Biochemist: A phenylalanine on a helix of tRNA-specific adenosine deaminase sits in the middle of this site, with leucines beside it and acidic residues around the rim. The binder is an 88-residue minibinder.

The target sequence: MNGSELDHFYMQLAMEEAEKAAAKGEVPIGAVIVRDGEVIARAHNLRETTQNAVTHAELLAIQEACQKLGSWRLENTQLYVTLEPCPMCAGAILQSRIPRVIYGARDVKAGSVDSLYRLLNDERFNHQCDVTENVLAEECGQLLTNFFRALRENKKKKKRESLL

The starting binder: MTKKEKLQKLKEEAENADEEIKPILQKLFKLADSAIEVENSKNFSKKMKKNIVRIFQKDVVGPYLKEKDDKELKDILEKMLDIVTAEN

What kind of evidence do we have?

Structural biologist: Every structure and binding effect here is computed, and nothing is measured. In the starting model, the binder's second and third helices close around the target's Phe9, and the loop between them lies by the target's Glu5 and Leu6.

Biochemist: The first step gives the binder tyrosine in place of Leu28, serine in place of Lys30 and valine in place of Leu31. What happens?

Structural biologist: A large predicted loss, with no reliable placement on the target. All three are in the second helix. Leu31 rests against the target's Phe9 and Gln12, while the other two only graze the surface. A shorter valine may not reach as far, but the mutations aren't separated.

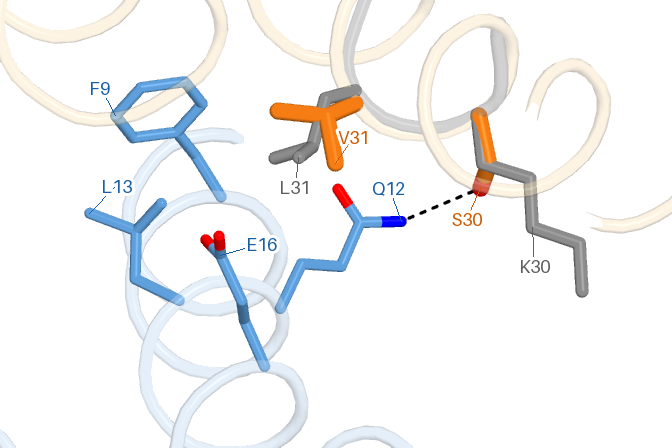
Valine in place of Leu31 and serine in place of Lys30 near the target's Phe9 and Gln12, with old side chains gray, new ones orange and target residues blue. Here and below, any dashes link polar atoms that lie close in one sampled model; the text counts only contacts that most of the models share.

Biochemist: What about histidine in place of Ile52?

Structural biologist: That alone brings a large predicted loss. Ile52, in the third helix, nestles among the target's Leu6, Phe9 and Tyr10, and the variant has no dependable bound arrangement. A polar ring probably fits this greasy patch poorly.

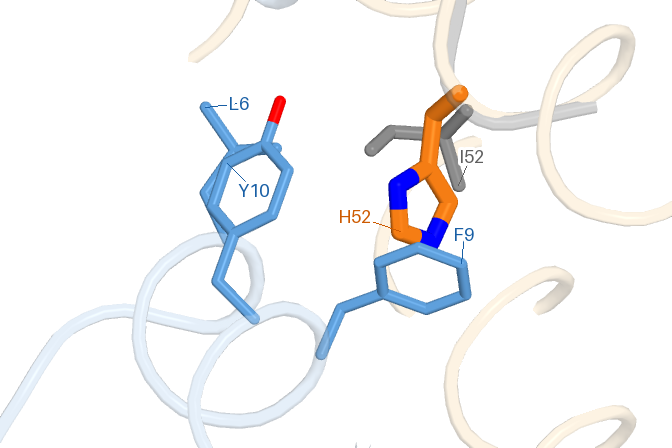
Histidine in place of Ile52, overlaid on the earlier pose, by the target's Leu6, Phe9 and Tyr10.

Biochemist: And serine in place of the binder's Glu12?

Structural biologist: The prediction is essentially unchanged. This first-helix position makes no lasting contact with the target as either residue, and the mutation isn't kept.

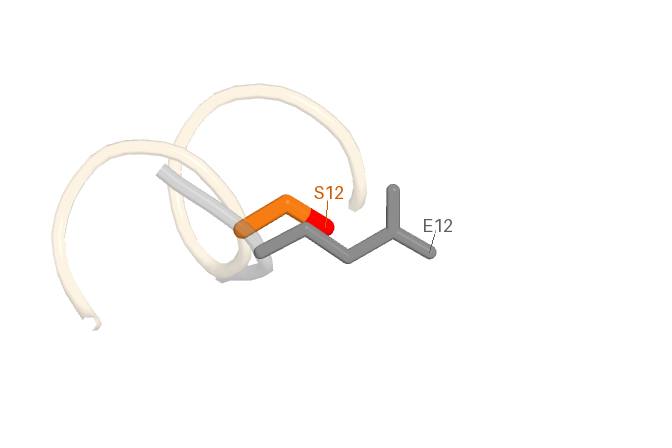
Serine in place of Glu12, with no target residue close enough to draw.

Biochemist: Take alanine in place of Val38, leucine in place of Phe44 and methionine in place of Ile55.

Structural biologist: The predicted loss is large, and no convincing complex forms. Beforehand, the binder's Val38 and loop residue Phe44 cover the target's Glu5 and Leu6, while Ile55 meets its Phe9. The replacements are all nonpolar, which suggests that size and shape matter as well as greasiness.

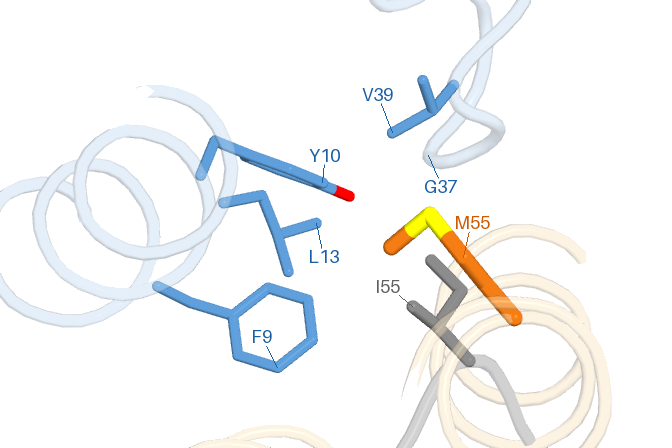
Methionine in place of Ile55, near the target's Phe9, Tyr10 and Val39.

Biochemist: How about isoleucine in place of Ser34, serine in place of Phe44 and proline in place of Gly62?

Structural biologist: Again a large predicted loss, with the binder's position uncertain. Ser34 hydrogen-bonds to the target's Gln12 and the backbone of its Phe9, which an isoleucine side chain cannot do. Serine removes the loop's aromatic surface, and proline could distort the third helix. Any of these might contribute.

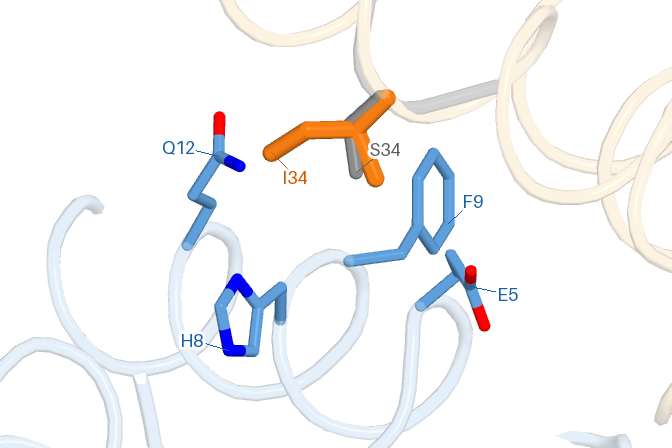
Isoleucine in place of Ser34, overlaid on the earlier pose, near the target's Phe9 and Gln12.

Biochemist: Next is phenylalanine in place of Leu31, arginine in place of Val38 and asparagine in place of Val60.

Structural biologist: This step gives a large predicted loss, so the start remains the running best. There is no trustworthy complex to inspect. Leu31 and Val38 already lie against the target helix, so larger residues may crowd it. Val60 only skims the target's Leu13 and Glu16.

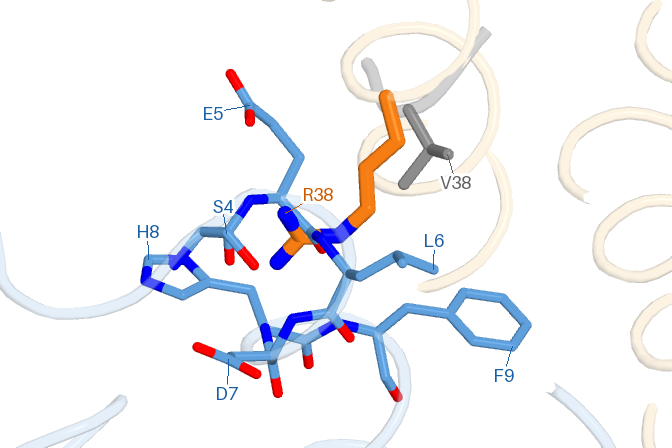
Arginine in place of Val38, overlaid on the earlier pose, by the target's Glu5, Leu6 and Phe9.

Biochemist: What does serine in place of Ala35 do?

Structural biologist: It gives a predicted gain and becomes the running best. The contacts don't explain why. This second-helix position now touches the target's Phe9 more lightly, and the binder's Asn51 loses its hydrogen bond to the backbone of the target's Asp36.

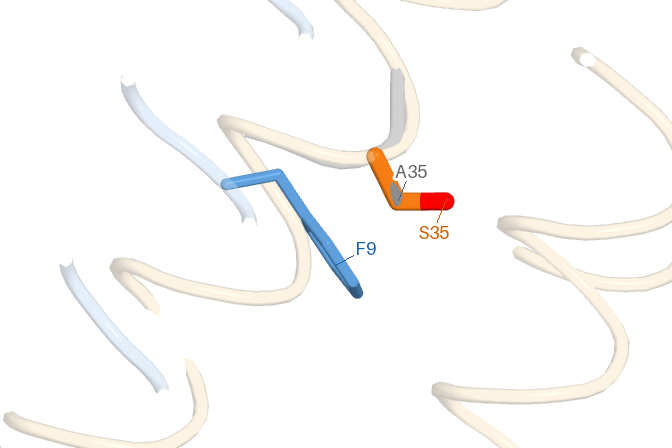
Serine in place of Ala35, beside the target's Phe9.

Biochemist: On that background, arginine in place of Gln57?

Structural biologist: A large predicted loss. Neither residue at this third-helix position holds a contact with the target, yet the binder's Ser34 loses its hydrogen bond to the backbone of the target's Phe9. The effect is presumably indirect.

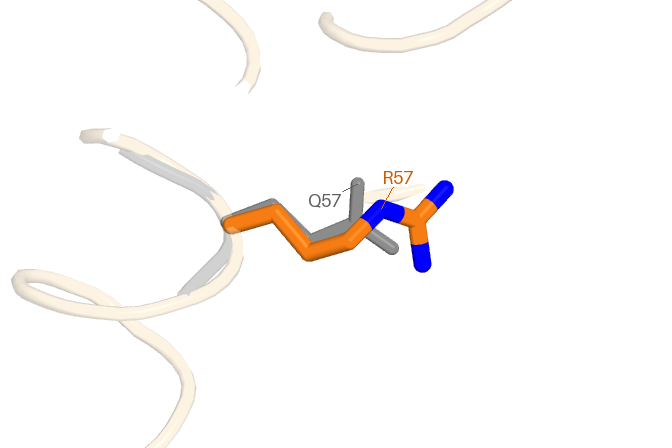
Arginine in place of Gln57, with no target residue near enough to show.

Biochemist: Then alanine in place of Ser35, lysine in place of Asn43 and valine in place of Ile52?

Structural biologist: Together they yield a predicted gain, and all three carry forward. Ala35 settles back against the target's Phe9. In the loop, Lys43 forms a salt bridge with the target's Glu5, which asparagine hardly reaches. Val52 keeps contact with the target's Phe9 but lets go of its Leu6 and Tyr10, and unlike histidine it stays nonpolar. Elsewhere, the binder's Leu31 reaches the target's Glu16, and Asn51 recovers its hydrogen bond. No single mutation can take the credit.

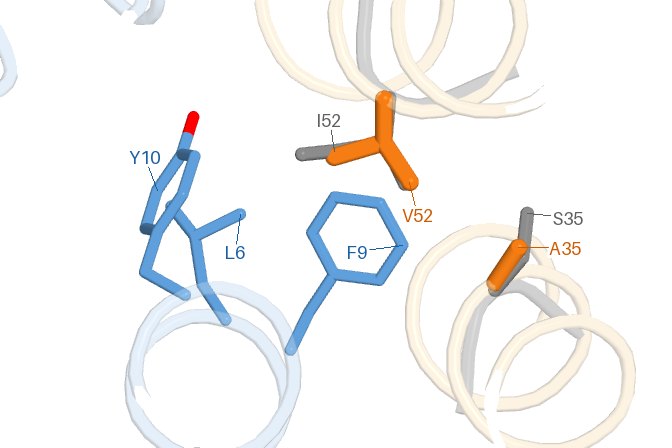
Valine in place of Ile52 and alanine in place of Ser35, with the target's Leu6, Phe9 and Tyr10.

Biochemist: What follows from glutamine in place of Ser34, valine in place of Phe44 and arginine in place of Asn51?

Structural biologist: A predicted loss, despite some new contacts. Arg51 makes a salt bridge with the target's Asp36, and Gln34 hydrogen-bonds to the backbone of the target's Glu5 instead of to its Gln12. Meanwhile Val44 gives up the target's Ser4, and the binder's Lys43 loses its salt bridge. The new polar pairs may not repay the rearrangement.

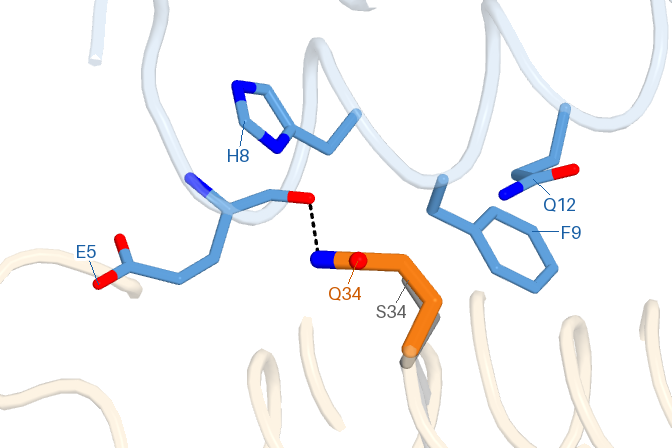
Glutamine in place of Ser34, among the target's Glu5, His8, Phe9 and Gln12.

Biochemist: And aspartate in place of Glu37?

Structural biologist: The prediction stays about level, so the running best stands. The shorter acid, on the second helix, sits more closely against the target's Glu5, to no evident benefit.

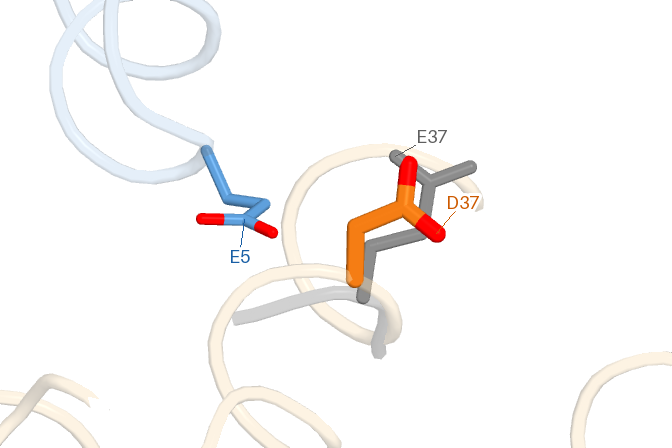
Aspartate in place of Glu37, next to the target's Glu5.

Biochemist: Suppose aspartate in place of Glu37 comes with valine in place of Phe44 and aspartate in place of Met48.

Structural biologist: That combination is a predicted gain and the new running best. Asp37 lies against the target's Glu5, Val44 only brushes its Leu6, and position 48 in the third helix shifts from the target's Gly37 to Leu6. The binder's Ser41 now hydrogen-bonds to the target's Glu5, and Ile55 adds contact with its Tyr10. The binder gives up the Lys43 salt bridge, the Asn51 hydrogen bond and the bond from Ser34 to the target's Gln12.

Smaller side chains around the loop may let the binder seat differently. Still, Asp37 alone is neutral and Val44 also appears in a losing step, so the cause could be Asp48 or the combination.

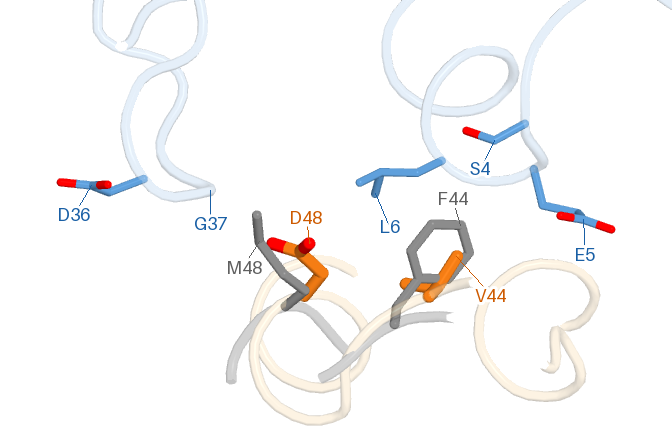
Valine in place of Phe44 and aspartate in place of Met48, near the target's Glu5, Leu6 and Gly37.

Biochemist: Now histidine in place of Val44, tyrosine in place of Lys47 and glutamine in place of Ile55?

Structural biologist: The result is a large predicted loss. Each newcomer makes hydrogen bonds: His44 to the target's Glu5 and Leu6 backbone, Tyr47 to its Asp36 backbone, and Gln55 to its Val39 backbone. But position 55 loses the target's Tyr10 and sets an amide against its Phe9. Burying polar groups may cost more than those bonds return.

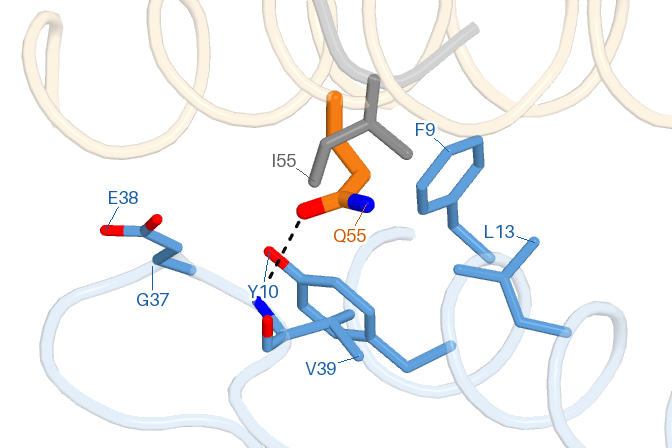
Glutamine in place of Ile55, with the target's Phe9, Tyr10 and Val39.

Biochemist: What of serine in place of Lys30, phenylalanine in place of Ala35 and tyrosine in place of Ser41?

Structural biologist: They produce a large predicted loss and no credible docking. Alanine and serine both serve at position 35, beside the target's Phe9, so a ring may be too big there. Tyrosine could also disrupt the hydrogen bond from Ser41 to the target's Glu5.

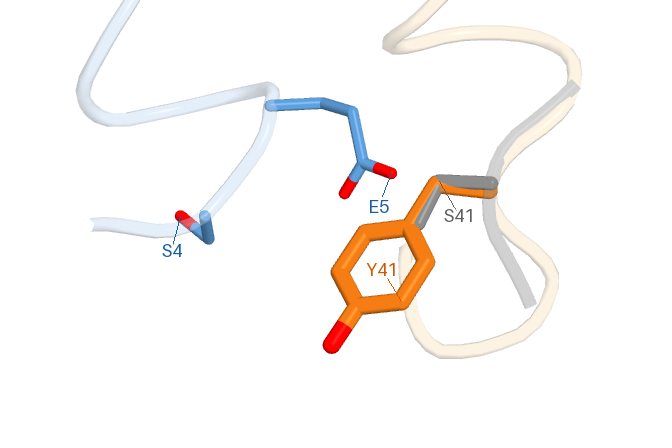
Tyrosine in place of Ser41, overlaid on the earlier pose, by the target's Ser4 and Glu5.

Biochemist: Consider valine in place of Asp37, histidine in place of Arg54 and methionine in place of Ile55.

Structural biologist: Here too the predicted loss is large. Val37 still touches the target's Glu5, but the shorter, mostly neutral His54 loses arginine's salt bridge with the target's Glu38. Met55 leaves the target's Phe9 and Tyr10 for its Val39.

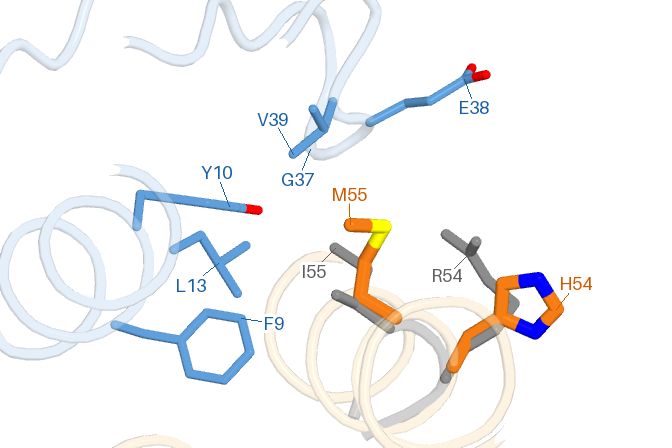
Methionine in place of Ile55 and histidine in place of Arg54, near the target's Phe9, Glu38 and Val39.

Biochemist: And methionine in place of Ile55 by itself?

Structural biologist: A predicted loss, though a smaller one. Methionine again trades the target's two aromatic rings for its Val39, and a restored hydrogen bond from the binder's Asn51 doesn't compensate. Branched isoleucine seems to fit the rings better. The comparison also suggests that His54, Val37 or both add to the previous step's loss.

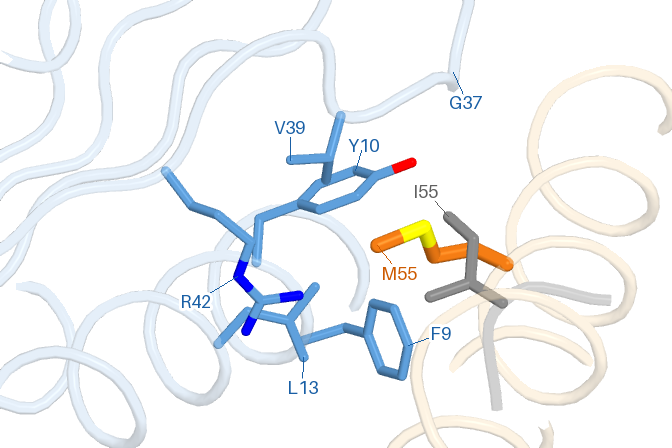
Methionine in place of Ile55, among the target's Phe9, Tyr10, Leu13 and Val39.

Biochemist: What about proline in place of Lys27, serine in place of Val60 and leucine in place of Thr85?

Structural biologist: There is no appreciable predicted change, and the running best stays. Pro27, in the second helix, touches the target's Glu19 without lysine's salt bridge, while Ser60, in the third, gains a hydrogen bond to its Glu16. These effects may cancel, or each may be small. Position 85, in the fourth helix, stays off the interface.

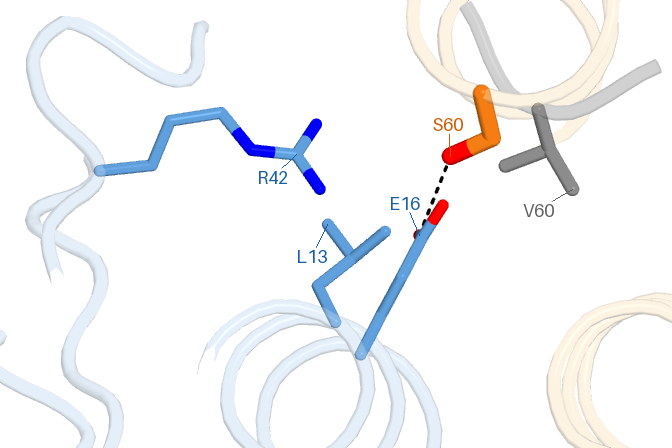
Serine in place of Val60, near the target's Leu13, Glu16 and Arg42.

Biochemist: Which design is best overall?

Structural biologist: The one from the twelfth step, a large predicted gain over the start. It carries aspartate in place of Glu37, lysine in place of Asn43, valine in place of Phe44, aspartate in place of Met48 and valine in place of Ile52.

Its sequence: MTKKEKLQKLKEEAENADEEIKPILQKLFKLADSAIDVENSKKVSKKDKKNVVRIFQKDVVGPYLKEKDDKELKDILEKMLDIVTAEN

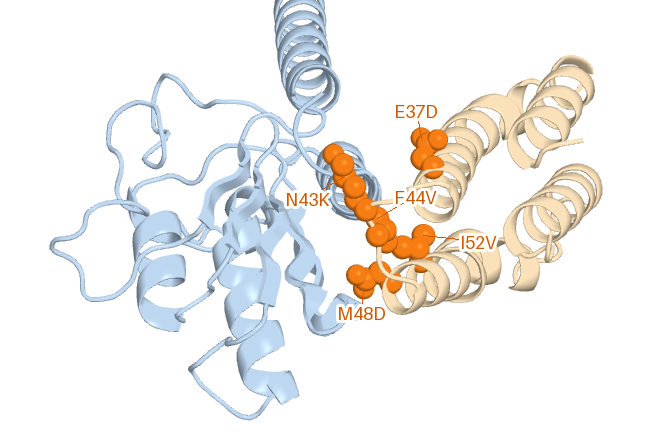
The whole final complex, with the target pale blue, the binder pale orange and side chains that differ from the start as orange spheres.

Biochemist: So what does this target want from a binder?

Structural biologist: The predictions favor aliphatic side chains around the target's Phe9: leucine at binder position 31, valine or isoleucine at 52, and isoleucine at 55, with small residues at 34 and 35. Near the target's Glu5 and Leu6, they favor the binder's compact Asp37, Val38, Ser41, Val44 and Asp48, though only as a set. At the rim, the binder's Arg54 pairs with the target's Glu38, and Lys27 with its Glu19, although the latter pair appears replaceable.

They disfavor histidine at 52, methionine at 55 and, away from the contacts, arginine at 57. They also disfavor combinations that add bulk at 31, 35, 38 or 41, or that gain hydrogen bonds at the expense of nonpolar contact with the target's aromatic rings.